User: A methionine sits in a loop at the binding site of this target, a glutaredoxin family protein from Chloroflexota. How does my 77-residue minibinder meet it?

Target: MATQTKTIVLYTKKENCPDCEVAKRFLADHNIGYESKDVVENRDYMLELVQNYRSMSVPTLVVDGQAVIGFKKDEYEELLGL

Starting binder: EEKYYLGILYDRGEGDKYRFTLFIYDENNKLQFEITVDDYDNLSDEDKEEIEEVAKKFGFSVEEVEEAIKEAREFAR

Computed backbone of the complex, before any changes:
């Protein structure tokens, strides 16, 4: 059973988040697979965002535990090896 | 005995403006209410009144909401 893999997670919200849509588009354009965690729909994801990554902002991208708060194209590129 | 929890996001709005979103979750961590203010630094009297009315509906005082917003803003810095 393989439960330990590199993960790419995007903390996001469905409505009223233009930068969330930009981040999703960026990842799709580069064929990056990721798990989407909607912090509005599930408080557990909101708690993860705050407690684990010290972020109260969406989008927040996490690659193998390293977070980029907000959409920052150059940081996304660096973290994702693009 | 319905218990509710506040969640707040403080993030970038349009341009150089900052946005906050207040969420109210139930005991099962499911969303009950959401309000977004697109220009936190220029909060209108109407926005303040709406936030206050919602807070009261779910059993929060205005002071509790204001403190939660302040903490989120400081935390995000």

Model: That is the target's Met56. The binder's Leu9, Ala72 and Phe75 lie against it, and Tyr10 hydrogen-bonds to it, backbone to backbone. Binder Tyr5, Tyr25 and Asn29 gather around the target's helical Arg43. All structures and binding outcomes here are computer predictions, not measurements.

User: What does p.Leu31Pro/p.Phe75Trp do to the binder?

Model: It is predicted to boost binding, and becomes the baseline. In helix 2, Trp75 keeps target Arg54 and Met56 and adds Val50 and Ser55, as suits a broader ring. Loop residue 31 shifts from target Val40 to Glu41. Either change could be responsible.

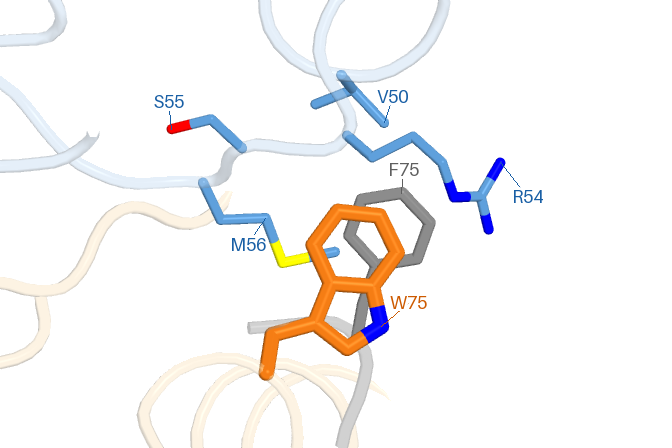
p.Phe75Trp beside target Val50, Arg54, Ser55 and Met56, with the old side chain gray, the new orange and target residues blue. The close-ups each come from a single predicted structure, whose polar contacts are dashed; the discussion ignores those that don't recur across predictions.

User: And p.Tyr5Trp/p.Lys30Asn/p.Trp75Leu?

Model: Predicted binding diminishes sharply, and no reliable pose emerges. Losing Trp75's broad surface may hurt, as may enlarging residue 5 against target Arg43. Lys30 only grazed the target.

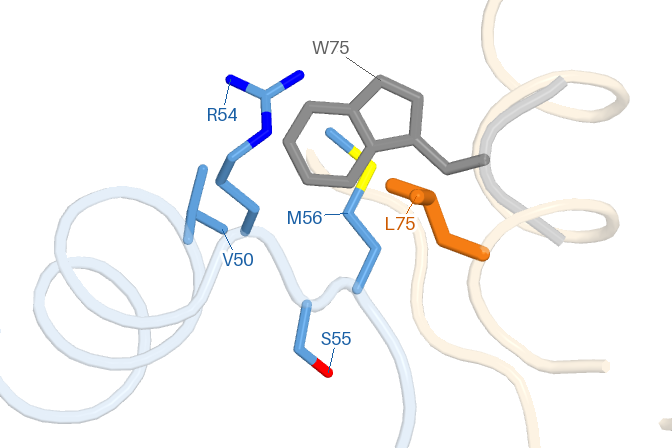
p.Trp75Leu near target Val50, Arg54 and Met56.

User: What about p.Leu9Trp/p.Ala72Val?

Model: This is predicted to diminish binding greatly, leaving the binder's placement uncertain. Leu9, in strand 1, nestles among target Val39, Met46, Met56 and Val58, where tryptophan may not fit. Valine also adds bulk near target Met56.

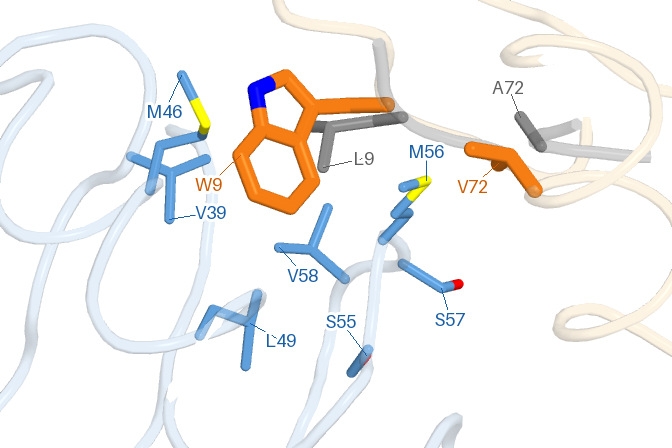
p.Leu9Trp/p.Ala72Val with target Val39, Met46, Met56 and Val58.

User: How does p.Glu34Thr/p.Trp75Val fare?

Model: Predicted binding diminishes. Strand 3 loses Glu34's salt bridge to target Lys13, and Val75 reaches only Ser55 of the patch that tryptophan covered. Both replacements seem too short.

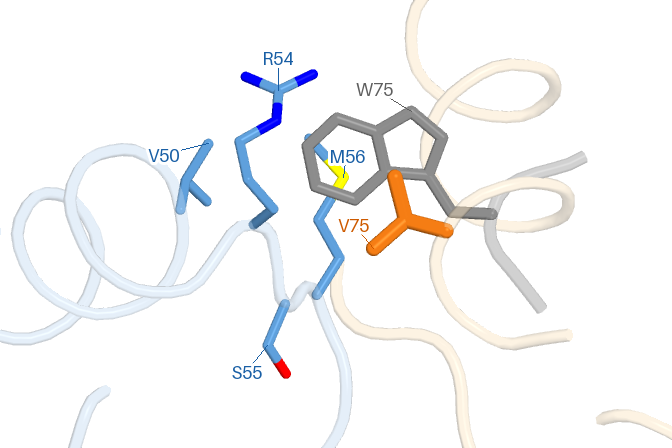
p.Trp75Val near target Val50, Ser55 and Met56.

User: Then p.Asn29Gln/p.Ala72Gln?

Model: The variant is predicted to diminish binding. The longer Gln29 holds target Arg43 but drops the hydrogen bond to Asp44. Gln72 settles on target Met56 while Trp75 loses it and its neighbours, suggesting competition for space.

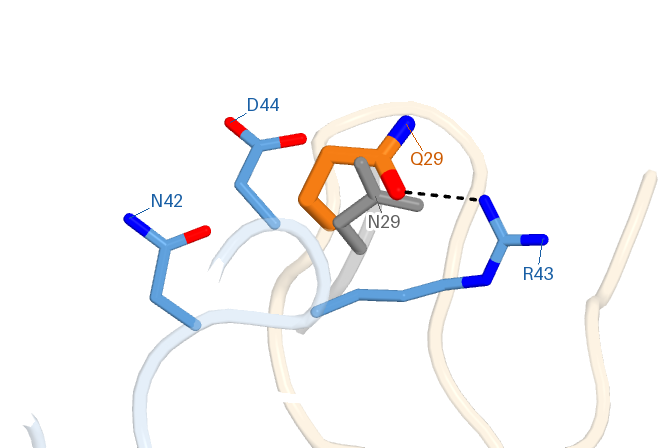
p.Asn29Gln beside target Arg43 and Asp44.

User: What happens with p.Gly7Met/p.Ile8Val/p.Thr36Glu?

Model: Predicted binding gets a boost, so these changes join the baseline. Met7 lays a flexible, nonpolar chain on target Met46, where glycine offered nothing, and Tyr10 gains a backbone hydrogen bond to target Val58. Val8 and Glu36 only brush the target, making Met7 a plausible but unproven cause.

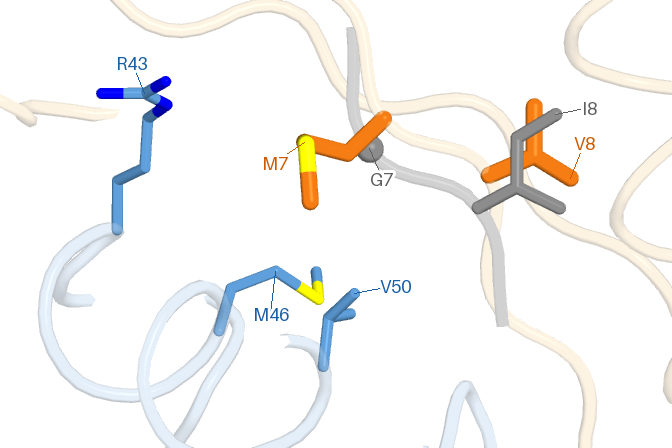
p.Gly7Met/p.Ile8Val near target Arg43, Met46 and Val50.

User: And p.Val8Ala/p.Glu34Met?

Model: Together they are predicted to diminish binding. Residue 8 stays peripheral. Met34 sits more fully on target Val40 and Glu36 pairs with target Lys13, but Tyr10 stops resting on target Met56 and Ser57, which may outweigh those gains.

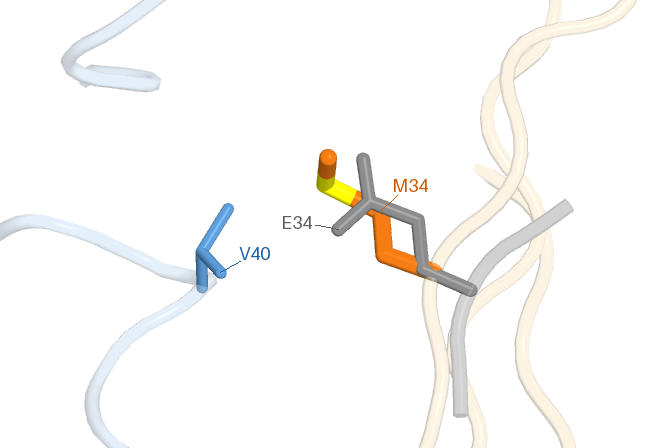
p.Glu34Met beside target Val40.

User: What of p.Tyr5Leu/p.Phe23Leu/p.Trp75Arg?

Model: Binding is expected to diminish. Arg75 puts positive charge near target Arg54, probably repelling it. Leu5 adds target Leu47, but Leu23 loses target Met46, and Asn29's hydrogen bonds to target Arg43 disappear.

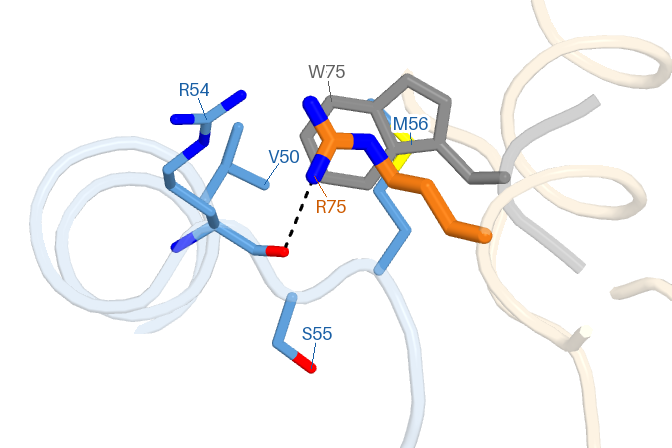
p.Trp75Arg near target Arg54 and Met56.

User: Suppose I make p.Val8Tyr/p.Tyr10Thr/p.Pro31Met?

Model: Predicted binding diminishes steeply, with no dependable complex. Tyr10 paired its backbone with target Met56 and Val58 and lay against Ser57. Threonine could keep the backbone bonds but offers less surface. The bulkier residue 8, or losing Pro31 on target Glu41, could also matter.

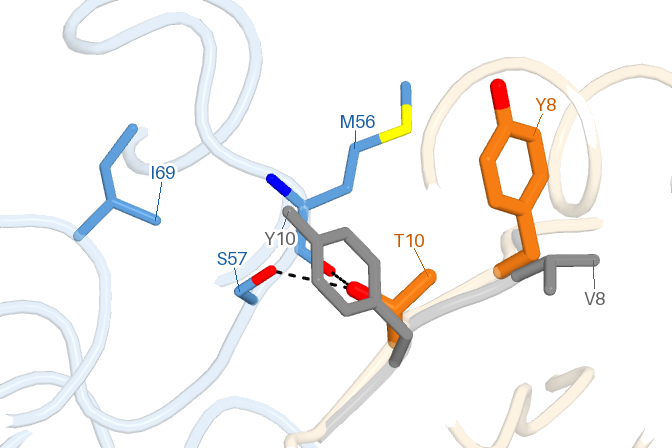
p.Val8Tyr/p.Tyr10Thr near target Met56 and Ser57.

User: How about p.Asp11Asn/p.Asn29Lys?

Model: The pair is predicted to diminish binding. Asn11, in strand 1, trades a salt bridge with target Lys13 for a hydrogen bond to Asn16's backbone and contact with Cys17. Lys29 forms a salt bridge with target Asp44 but gives up Arg43, apparently a poor exchange.

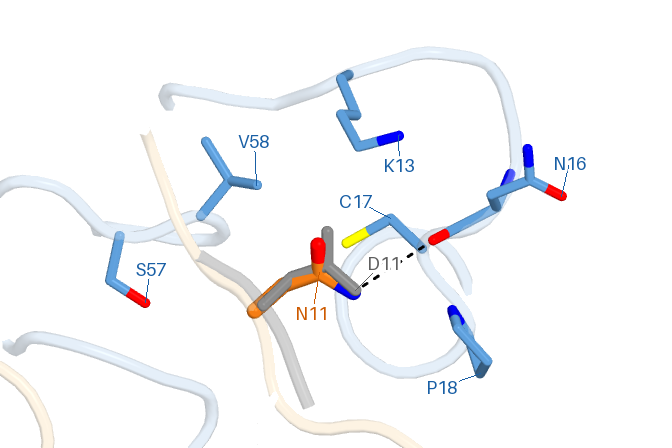
p.Asp11Asn among target Lys13, Asn16, Cys17 and Val58.

User: And p.Asp11Asn/p.Phe23Met?

Model: This is predicted to boost binding greatly, and becomes the baseline. Asn11 again reaches target Asn16 and Cys17, its amide donating a hydrogen bond that charged aspartate cannot. In strand 2, Met23 keeps target Val40 and Met46, perhaps fitting more flexibly. Neither change is isolated, but the contrast casts suspicion on Lys29 in the previous variant.

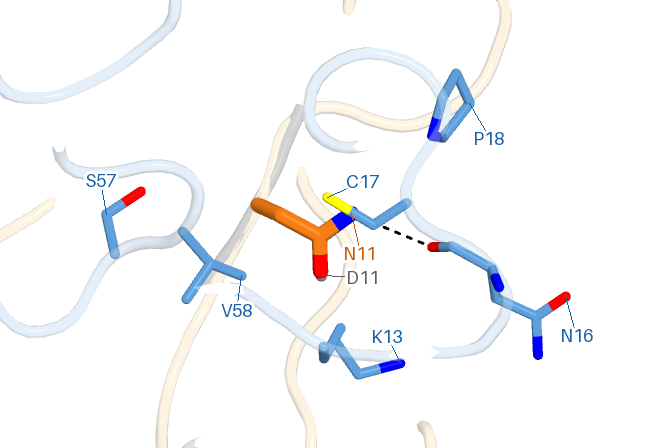
p.Asp11Asn with target Asn16, Cys17 and Val58.

User: What does p.Glu2Asn/p.Gly13Val/p.Met23Val do?

Model: It leaves predicted binding about level, so the baseline stays. Val23 keeps target Val40 but loses Met46, Val13 skims target Asn16 and Pro18, and residue 2 stays away. Methionine thus seems dispensable at 23, unless another change compensates.

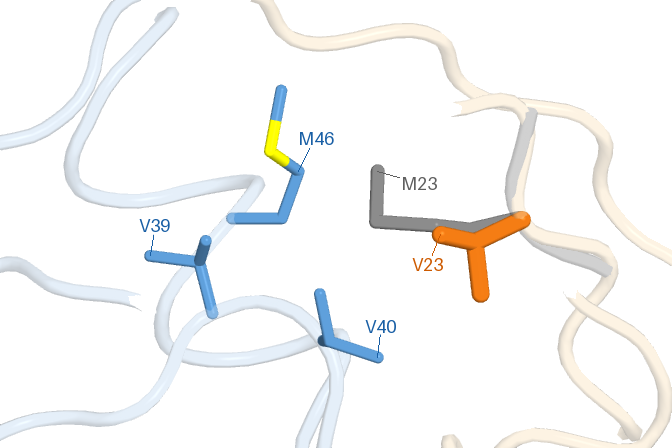
p.Met23Val beside target Val39, Val40 and Met46.

User: What about p.Tyr25Leu/p.Glu34Phe?

Model: Binding is predicted to diminish severely, and no convincing pose forms. Leucine cannot make Tyr25's hydrogen bond to the backbone of target Val39, nor phenylalanine Glu34's salt bridge to target Lys13.

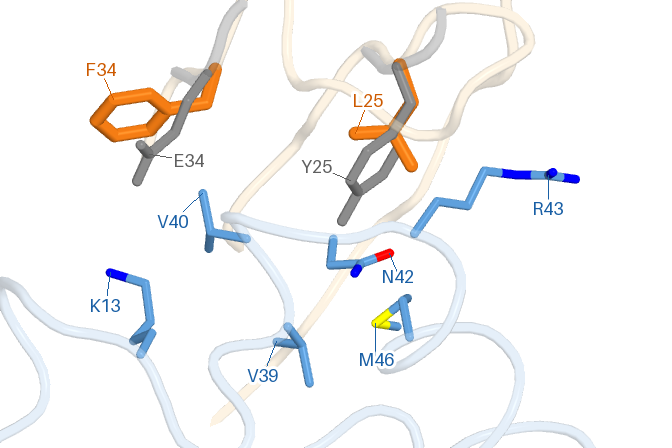
p.Tyr25Leu/p.Glu34Phe laid onto the baseline pose, near target Lys13, Val39 and Arg43.

User: And p.Val8Ala/p.Tyr25Phe/p.Ala72Leu?

Model: Predicted binding diminishes greatly. Phe25 still lies on target Asn42 and Arg43 but lacks the hydroxyl that bonded to Val39, a likely cost. Ala8 remains marginal, while Leu72 presses on target Met56 and may share the blame.

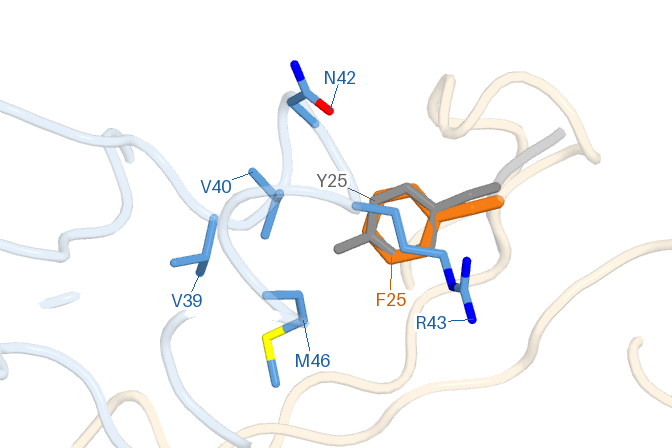
p.Tyr25Phe with target Val39, Asn42 and Arg43.

User: How does p.Tyr5Ala/p.Glu36Met fare?

Model: It is predicted to diminish binding sharply. Met36 still touches target Asn16 but loses the hydrogen bond to it and the salt bridge to Lys13. Ala5 offers target Arg43 less surface, and Tyr10 loses its backbone bond to target Val58.

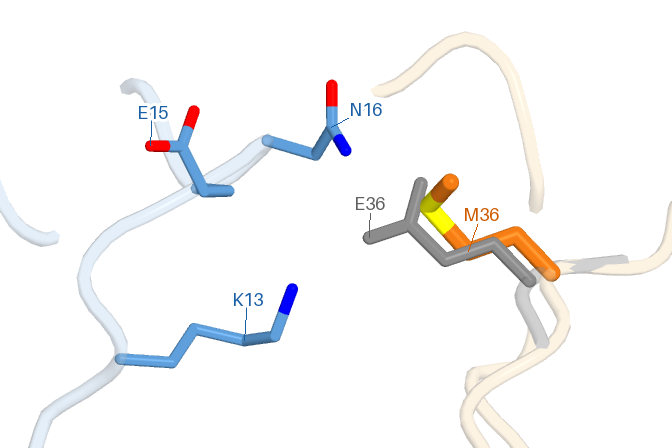
p.Glu36Met near target Lys13 and Asn16.

User: Then p.Met7Lys/p.Gly13Asp/p.Tyr25Arg?

Model: Expected binding diminishes drastically, without a trustworthy pose. Met7 and Tyr25 both lay against target Arg43, so positive charges there plausibly repel it. Gly13 had only skimmed target Pro18.

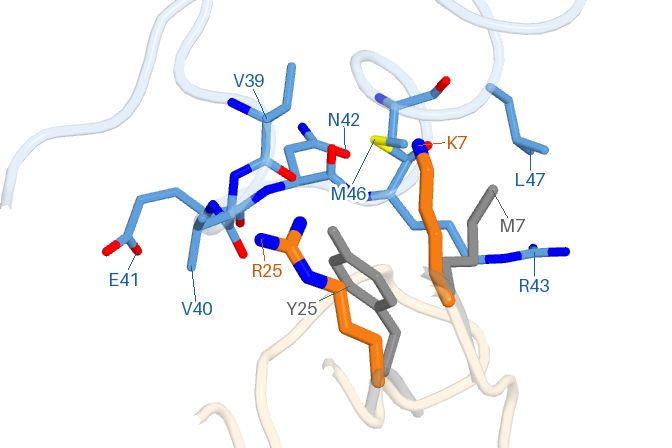
p.Met7Lys/p.Tyr25Arg laid onto the baseline pose, near target Arg43 and Met46.

User: What of p.Asn29Tyr/p.Lys30Glu/p.Glu36Asp?

Model: These are predicted to diminish binding greatly, with no settled placement. Tyrosine may disrupt Asn29's hydrogen bonds to target Arg43 and Asp44, and the shorter Asp36 may miss target Lys13. Lys30 had only slight contact with target Asn42.

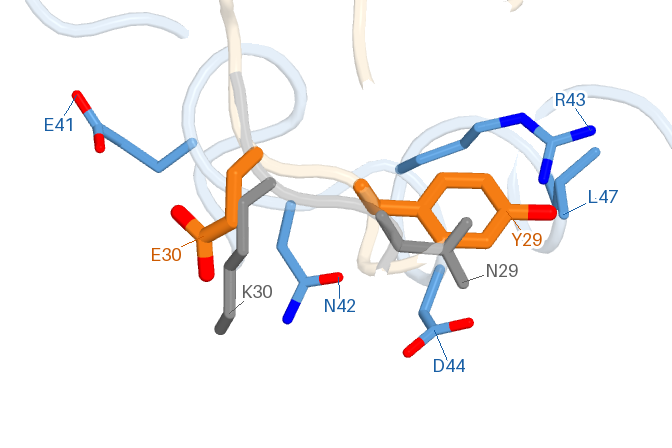
p.Asn29Tyr/p.Lys30Glu laid onto the baseline pose, near target Asn42, Arg43 and Asp44.

User: And p.Tyr10Gln/p.Met23Leu?

Model: Predicted binding diminishes heavily. Gln10 keeps the backbone bonds to target Met56 and Val58 but no longer leans on Met56, and Leu23 loses target Met46. The Val23 variant lost that contact too and held level, which points tentatively to the missing tyrosine ring.

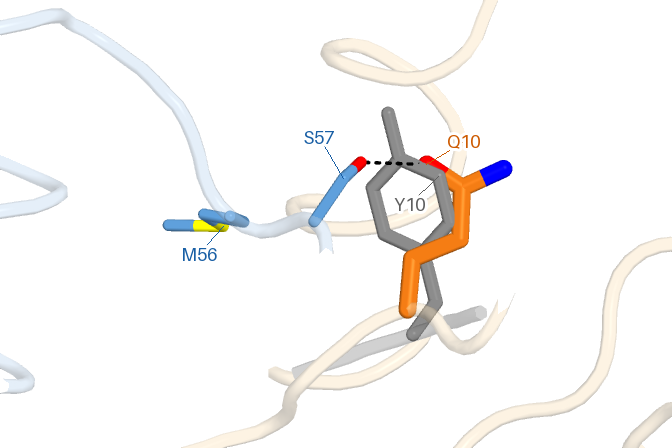
p.Tyr10Gln beside target Met56 and Ser57.

User: Which design comes out best, and what does this target want?

Model: The best carries p.Gly7Met/p.Ile8Val/p.Asp11Asn/p.Phe23Met/p.Leu31Pro/p.Thr36Glu/p.Phe75Trp. It is predicted to bind far better than the start, with a confidently modelled interface.

Final binder: EEKYYLMVLYNRGEGDKYRFTLMIYDENNKPQFEIEVDDYDNLSDEDKEEIEEVAKKFGFSVEEVEEAIKEAREWAR

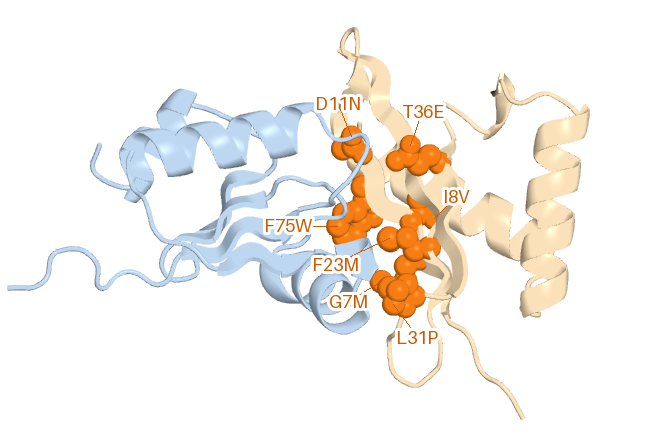
The final complex, target pale blue and binder pale orange, with side chains that differ from the start as orange spheres.

The predictions favor broad aromatics, Tyr10 and Trp75, around the target's Met56, with Tyr10's backbone paired to that loop. Target Met46 and Val40 suit moderately sized nonpolar residues such as Met7, Leu9 and Met23. Around target Arg43, they favor Tyr5, Asn29 and Tyr25, whose hydroxyl reaches the backbone of target Val39. Glu34 and Glu36 complement target Lys13, and Asn11 bonds to target Asn16.

They disfavor positive charge facing the target's Arg43 or Arg54, extra bulk at binder positions 9 and 72, and smaller side chains at 10 and 75. Since every variant combines changes, each preference remains an inference.